Researcher: The target is a DUF2971 domain-containing protein from Gammaproteobacteria.

Target sequence: MYLFIGDGLSENVKVCRYFSFEAFINLIETQMLTFTKVSNWEDPWENELSRYKLKTKDGLEDPQYGADRYFFGQCWTQKIESDAMWRIYSPNLSGVKIQTKIGKLNSILNARALGVEKVVYFSHWKEMFDLLSDDKSRYQTVKYKRDSFSHEEEVRFIVHPQDILDGNDYHERSHINLPIDIAEFIEAIEIDPRAPLWIENMLKTYAGRAIPRVSVTKSALYQPNTEFQVVREYVPVDPQL

Starting minibinder: SDEKEEYVDYFLKKRKKVREQDEFNAELVKYAALMKILFHPYQQTDDEDEKEEIIDLLEDVVEEVDKALQ

Modeller: Every structure and outcome here is computed, with no measured affinity behind it.

Researcher: What does E53D do to the binder?

Modeller: Predicted binding is about unchanged, so the start remains the reference, the design each round builds on. Glu53, in helix 3, forms a salt bridge with the target's Lys126. The shorter aspartate holds no steady contact, which suggests the bridge is dispensable.

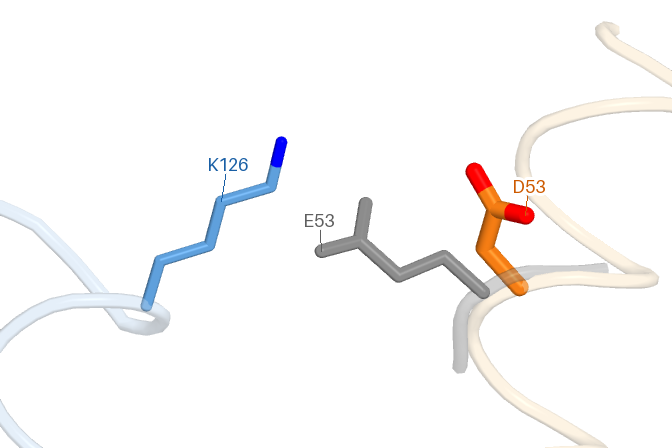
E53D beside target Lys126, with the old side chain gray, the new one orange and the target's residues blue. Throughout, dashed lines are the polar contacts of just the one model drawn; the text follows the consensus of the predictions, so the two can differ.

Researcher: And L38M, in helix 2?

Modeller: The modelled interaction gets much weaker. Leu38 rests against the target's Trp125 and Phe129, while the variant has no reliable pose. Flexible methionine may fit those rings less well than branched leucine.

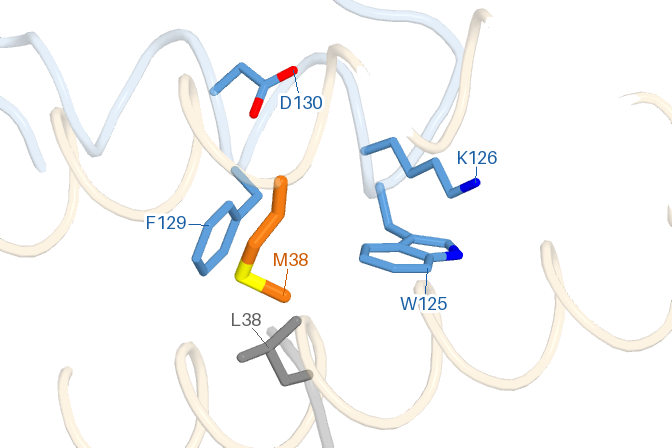
L38M overlaid on the reference pose, near target Trp125 and Phe129.

Researcher: What about L38D?

Modeller: It is far less likely to bind, by the model. No dependable pose emerges, but burying a charge against the target's aromatic rings would plausibly be costly.

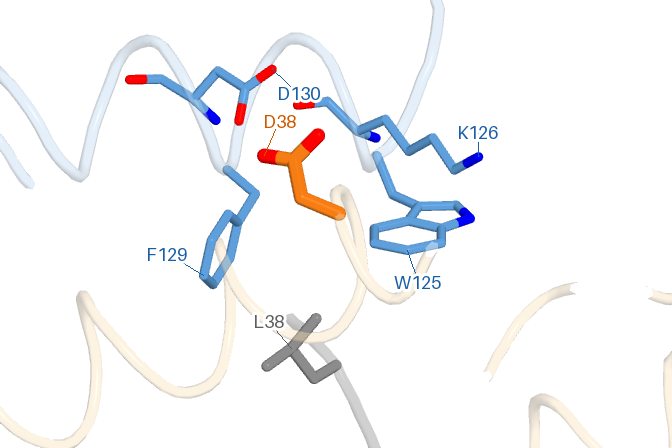
L38D laid onto the reference pose, with target Trp125, Phe129 and Asp130.

Researcher: How does D9E+L38A fare?

Modeller: The pair is predicted to diminish binding sharply. Asp9, in helix 1, touches target Thr56 and hydrogen-bonds to the Lys57 backbone. The variant's placement is uncertain and the mutations can't be separated, though alanine could leave a gap where Leu38 sits.

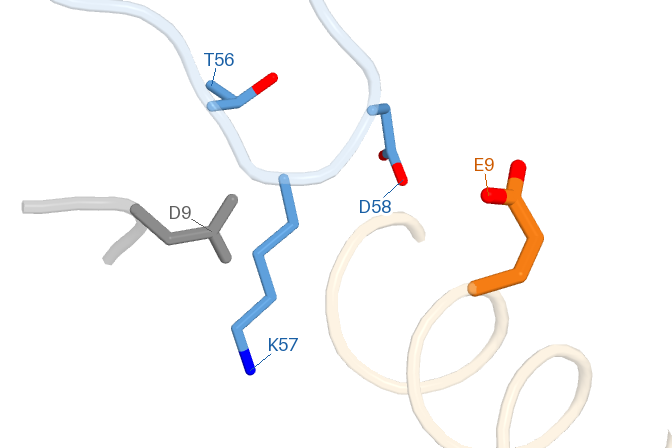
D9E superimposed on the reference pose, near target Thr56, Lys57 and Asp58.

Researcher: What comes of E23Q+Q43L?

Modeller: The modelled interaction holds level, and neither is kept. The binder's loop residue 23 trades a hydrogen bond with target His171 for a glancing contact with Gln162. Binder position 43 only grazes the target either way.

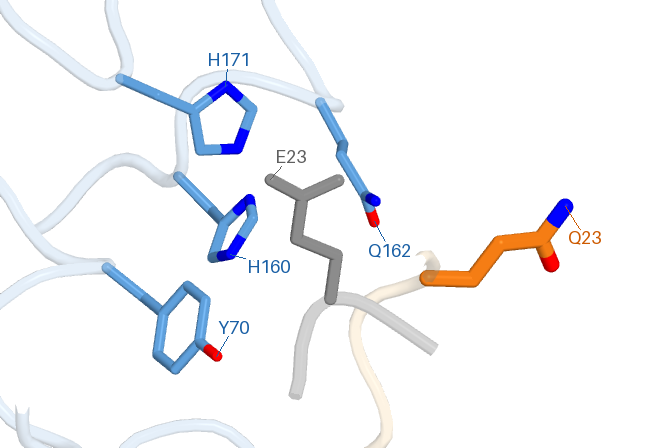
E23Q among target Tyr70, His160, Gln162 and His171.

Researcher: And K36W?

Modeller: It is about as likely to bind, by the model, so the reference stands. Lys36, in helix 2, meets target Leu49 and pairs with Asp62. Tryptophan loses that salt bridge but adds contacts with target Trp45, Glu46 and Tyr65, perhaps an even exchange.

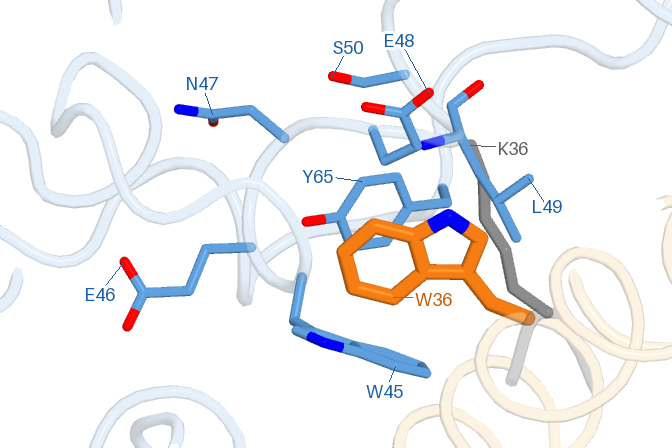
K36W with target Trp45, Glu46, Leu49 and Tyr65.

Researcher: What happens with L34F?

Modeller: The modelled interaction gets weaker. Leu34, in helix 2, nestles against target Phe129, Leu132 and Ser133. Phenylalanine may be too bulky there, though the variant's pose is too uncertain to tell.

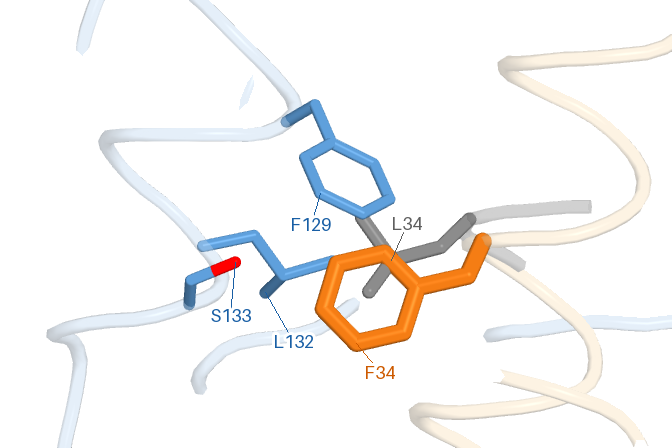
L34F beside target Phe129, Leu132 and Ser133.

Researcher: And L12M+L38F?

Modeller: This design is much less likely to bind, by the model, and cannot be placed reliably. Leu12, in helix 1, lies along target Leu54, Lys55 and Thr56. Either mutation could be responsible, but every replacement of Leu38 accompanies a large drop, suggesting that leucine's shape matters.

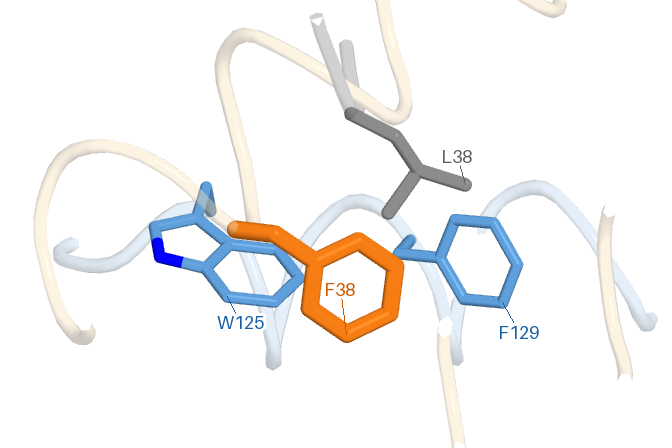
L38F overlaid on the reference pose, against target Trp125 and Phe129.

Researcher: What does A26P+K36Q do?

Modeller: It is predicted to boost binding and becomes the reference. Pro26 keeps alanine's contact with target Arg138 and its backbone hydrogen bond to Gln140, and may stiffen the start of helix 2. Gln36 leaves target Leu49 and Asp62 for Pro63 and Tyr65. Neither mutation can be credited alone.

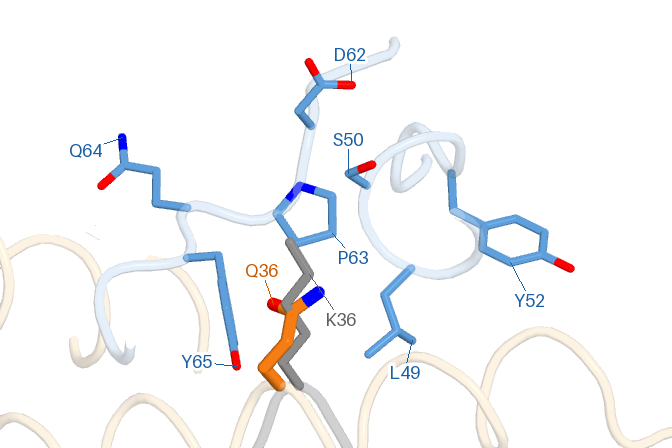
K36Q with target Leu49, Asp62, Pro63 and Tyr65.

Researcher: How about K30R?

Modeller: The modelled interaction weakens. Lys30, in helix 2, hydrogen-bonds to the backbone of target Ser133 and Asp135. Arginine keeps those bonds but brings its charge near target Lys136, so repulsion is a possible cause.

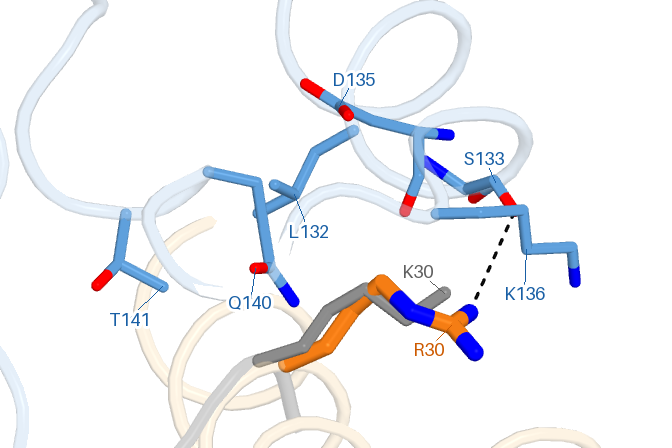
K30R near target Ser133, Asp135 and Lys136.

Researcher: And K16L?

Modeller: Predicted binding hardly moves, and lysine stays. In this reference Lys16, in helix 1, has no steady partner. Leucine reaches target Leu60, but that added hydrophobic contact brings no evident benefit.

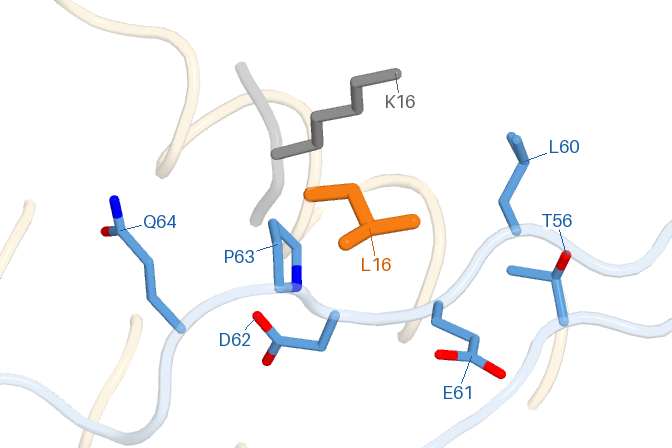
K16L beside target Leu60 and Glu61.

Researcher: What about its neighbour, with R15Y?

Modeller: The modelled interaction gets stronger, and Tyr15 joins the reference. Arginine lies along target Pro63, Gln64 and Tyr65, hydrogen-bonding to the backbone of the first two. Tyrosine bonds to the backbone of Pro63 and Tyr65. A neutral side chain may suit this loop, but the contacts don't clearly explain the gain.

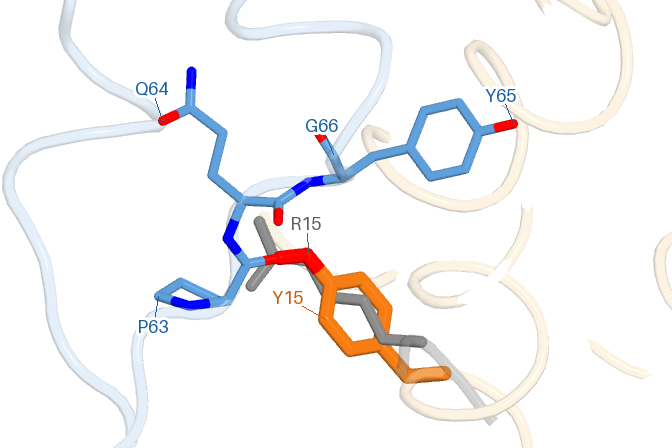
R15Y alongside target Pro63, Gln64 and Tyr65.

Researcher: What does H40Y change?

Modeller: The design is about equally likely to bind, by the model, so the reference is unchanged. Either ring, on helix 2, leans on target Tyr52, apparently doing the same job.

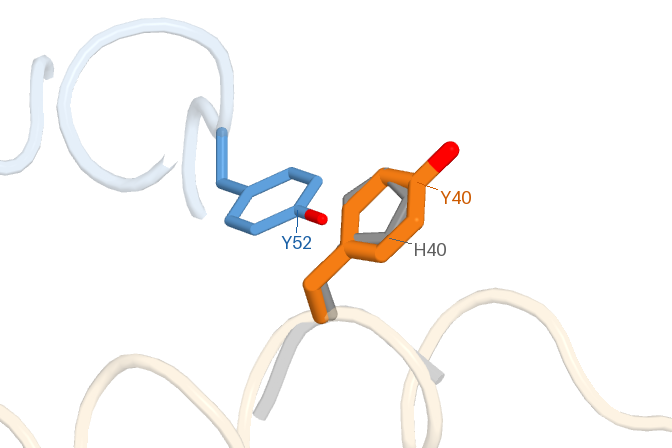
H40Y next to target Tyr52.

Researcher: And V18W+L34N?

Modeller: Together they are predicted to diminish binding. In helix 1, Trp18 loses valine's contact with target Tyr65. Asn34 still touches target Phe129 but gives up Leu132 and Ser133. A polar amide probably suits that patch poorly, although either loss could matter.

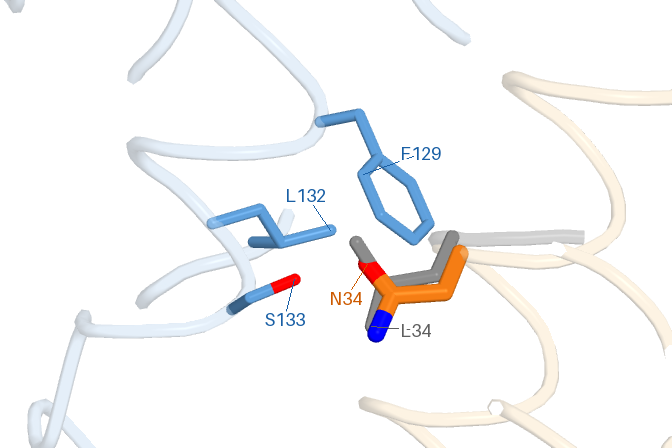
L34N with target Phe129, Leu132 and Ser133.

Researcher: How does the V29Q round go?

Modeller: The variant is more likely to bind, by the model, and becomes the reference. Val29, in helix 2, touches target Tyr65, Asp68 and Thr141. Glutamine instead meets Gly66 and Ala67 and hydrogen-bonds to the latter's backbone. Valine's side chain cannot make that bond, which may explain the gain.

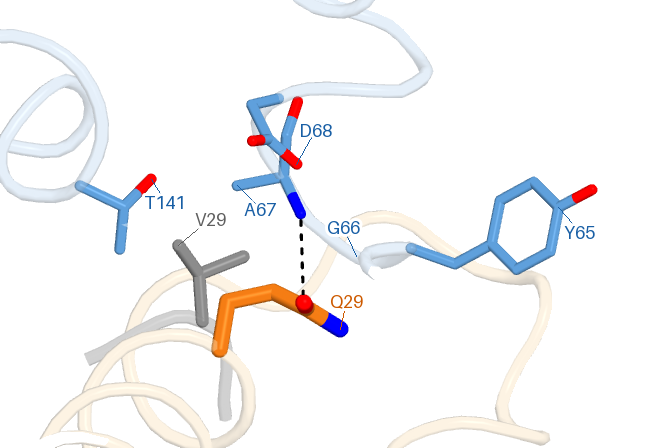
V29Q among target Tyr65, Gly66, Ala67 and Thr141.

Researcher: And K30R on this background?

Modeller: Again the modelled interaction gets weaker. Arginine sits close to target Lys136, and this time also loses lysine's bonds to the target backbone at Ser133 and Asp135. The nearby like charge is common to both rounds.

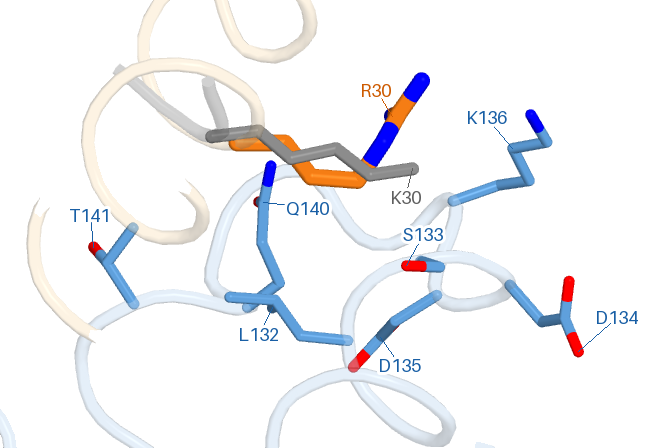
K30R beside target Ser133, Asp135, Lys136 and Gln140.

Researcher: What about H40Y+P41A?

Modeller: The pair is predicted to boost binding, and both are carried forward. Binder position 40 still meets target Tyr52, and position 41 target Trp125. Replacing proline may relax helix 2, which would fit the neutral result for H40Y on an earlier reference, but no round isolates P41A. Elsewhere, binder Asp22 gains a hydrogen bond to target Tyr70.

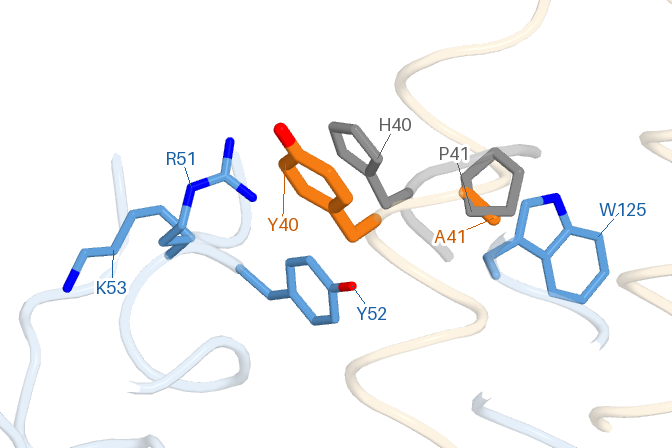
H40Y+P41A with target Tyr52 and Trp125.

Researcher: And Q29Y+Q36A?

Modeller: That design is less likely to bind, by the model. In the current reference, Gln29 touches target Phe71, and Gln36 hydrogen-bonds to the target backbone at Leu49, Tyr52 and Ala67. Tyr29 adds contacts, including a hydrogen bond to target His160, while Ala36 loses the backbone bonds and touches only target Tyr65. That loss may outweigh the additions, though the effects aren't separated.

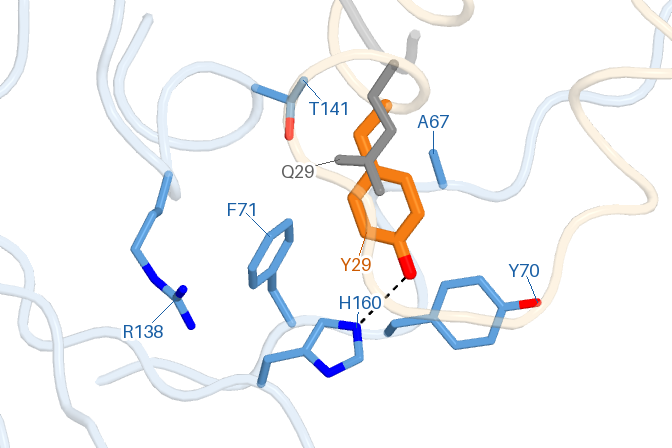
Q29Y among target Ala67, Tyr70, Phe71 and His160.

Researcher: Which design ranks highest overall?

Modeller: The one carrying R15Y+A26P+V29Q+K36Q+H40Y+P41A. By the model, it is far more likely to bind than the start, and its interface is confidently predicted.

Its sequence: SDEKEEYVDYFLKKYKKVREQDEFNPELQKYAALMQILFYAYQQTDDEDEKEEIIDLLEDVVEEVDKALQ

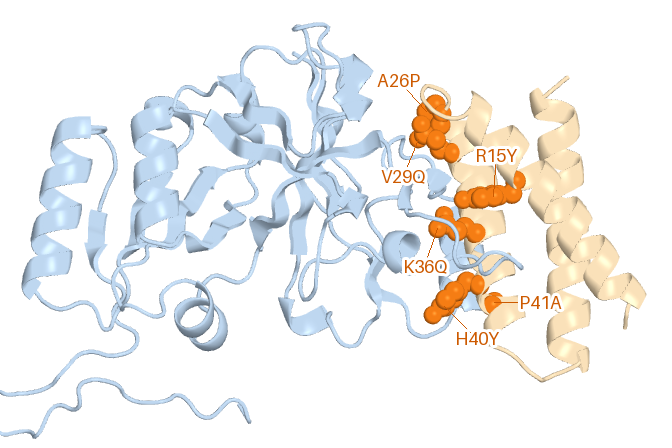
The final complex, with the target pale blue, the binder pale orange and side chains that differ from the start as orange spheres.

Researcher: What does this target want from a binder?

Modeller: The predictions favor a hydrophobic face against the target helix bearing Trp125, Phe129 and Leu132. The binder supplies Leu34, Ile37 and Leu38 from helix 2, backed by Ile54, Leu57 and Val61 from helix 3. Leucine is preferred at 34 and especially 38; the others are supported by contacts alone.

Around that face, they favor side chains that hydrogen-bond to the target's backbone: Tyr15, Lys30 and Gln36, the last introduced together with Pro26. Glutamine is preferred to valine at 29, where it ends up against target Phe71, and Tyr40 with Ala41 is favored as a pair.

They argue against arginine at 30, and against changing shape or adding polarity at 34 and 38. Extra contact alone, as with Leu16 or Trp36 on the binder, brings no predicted gain.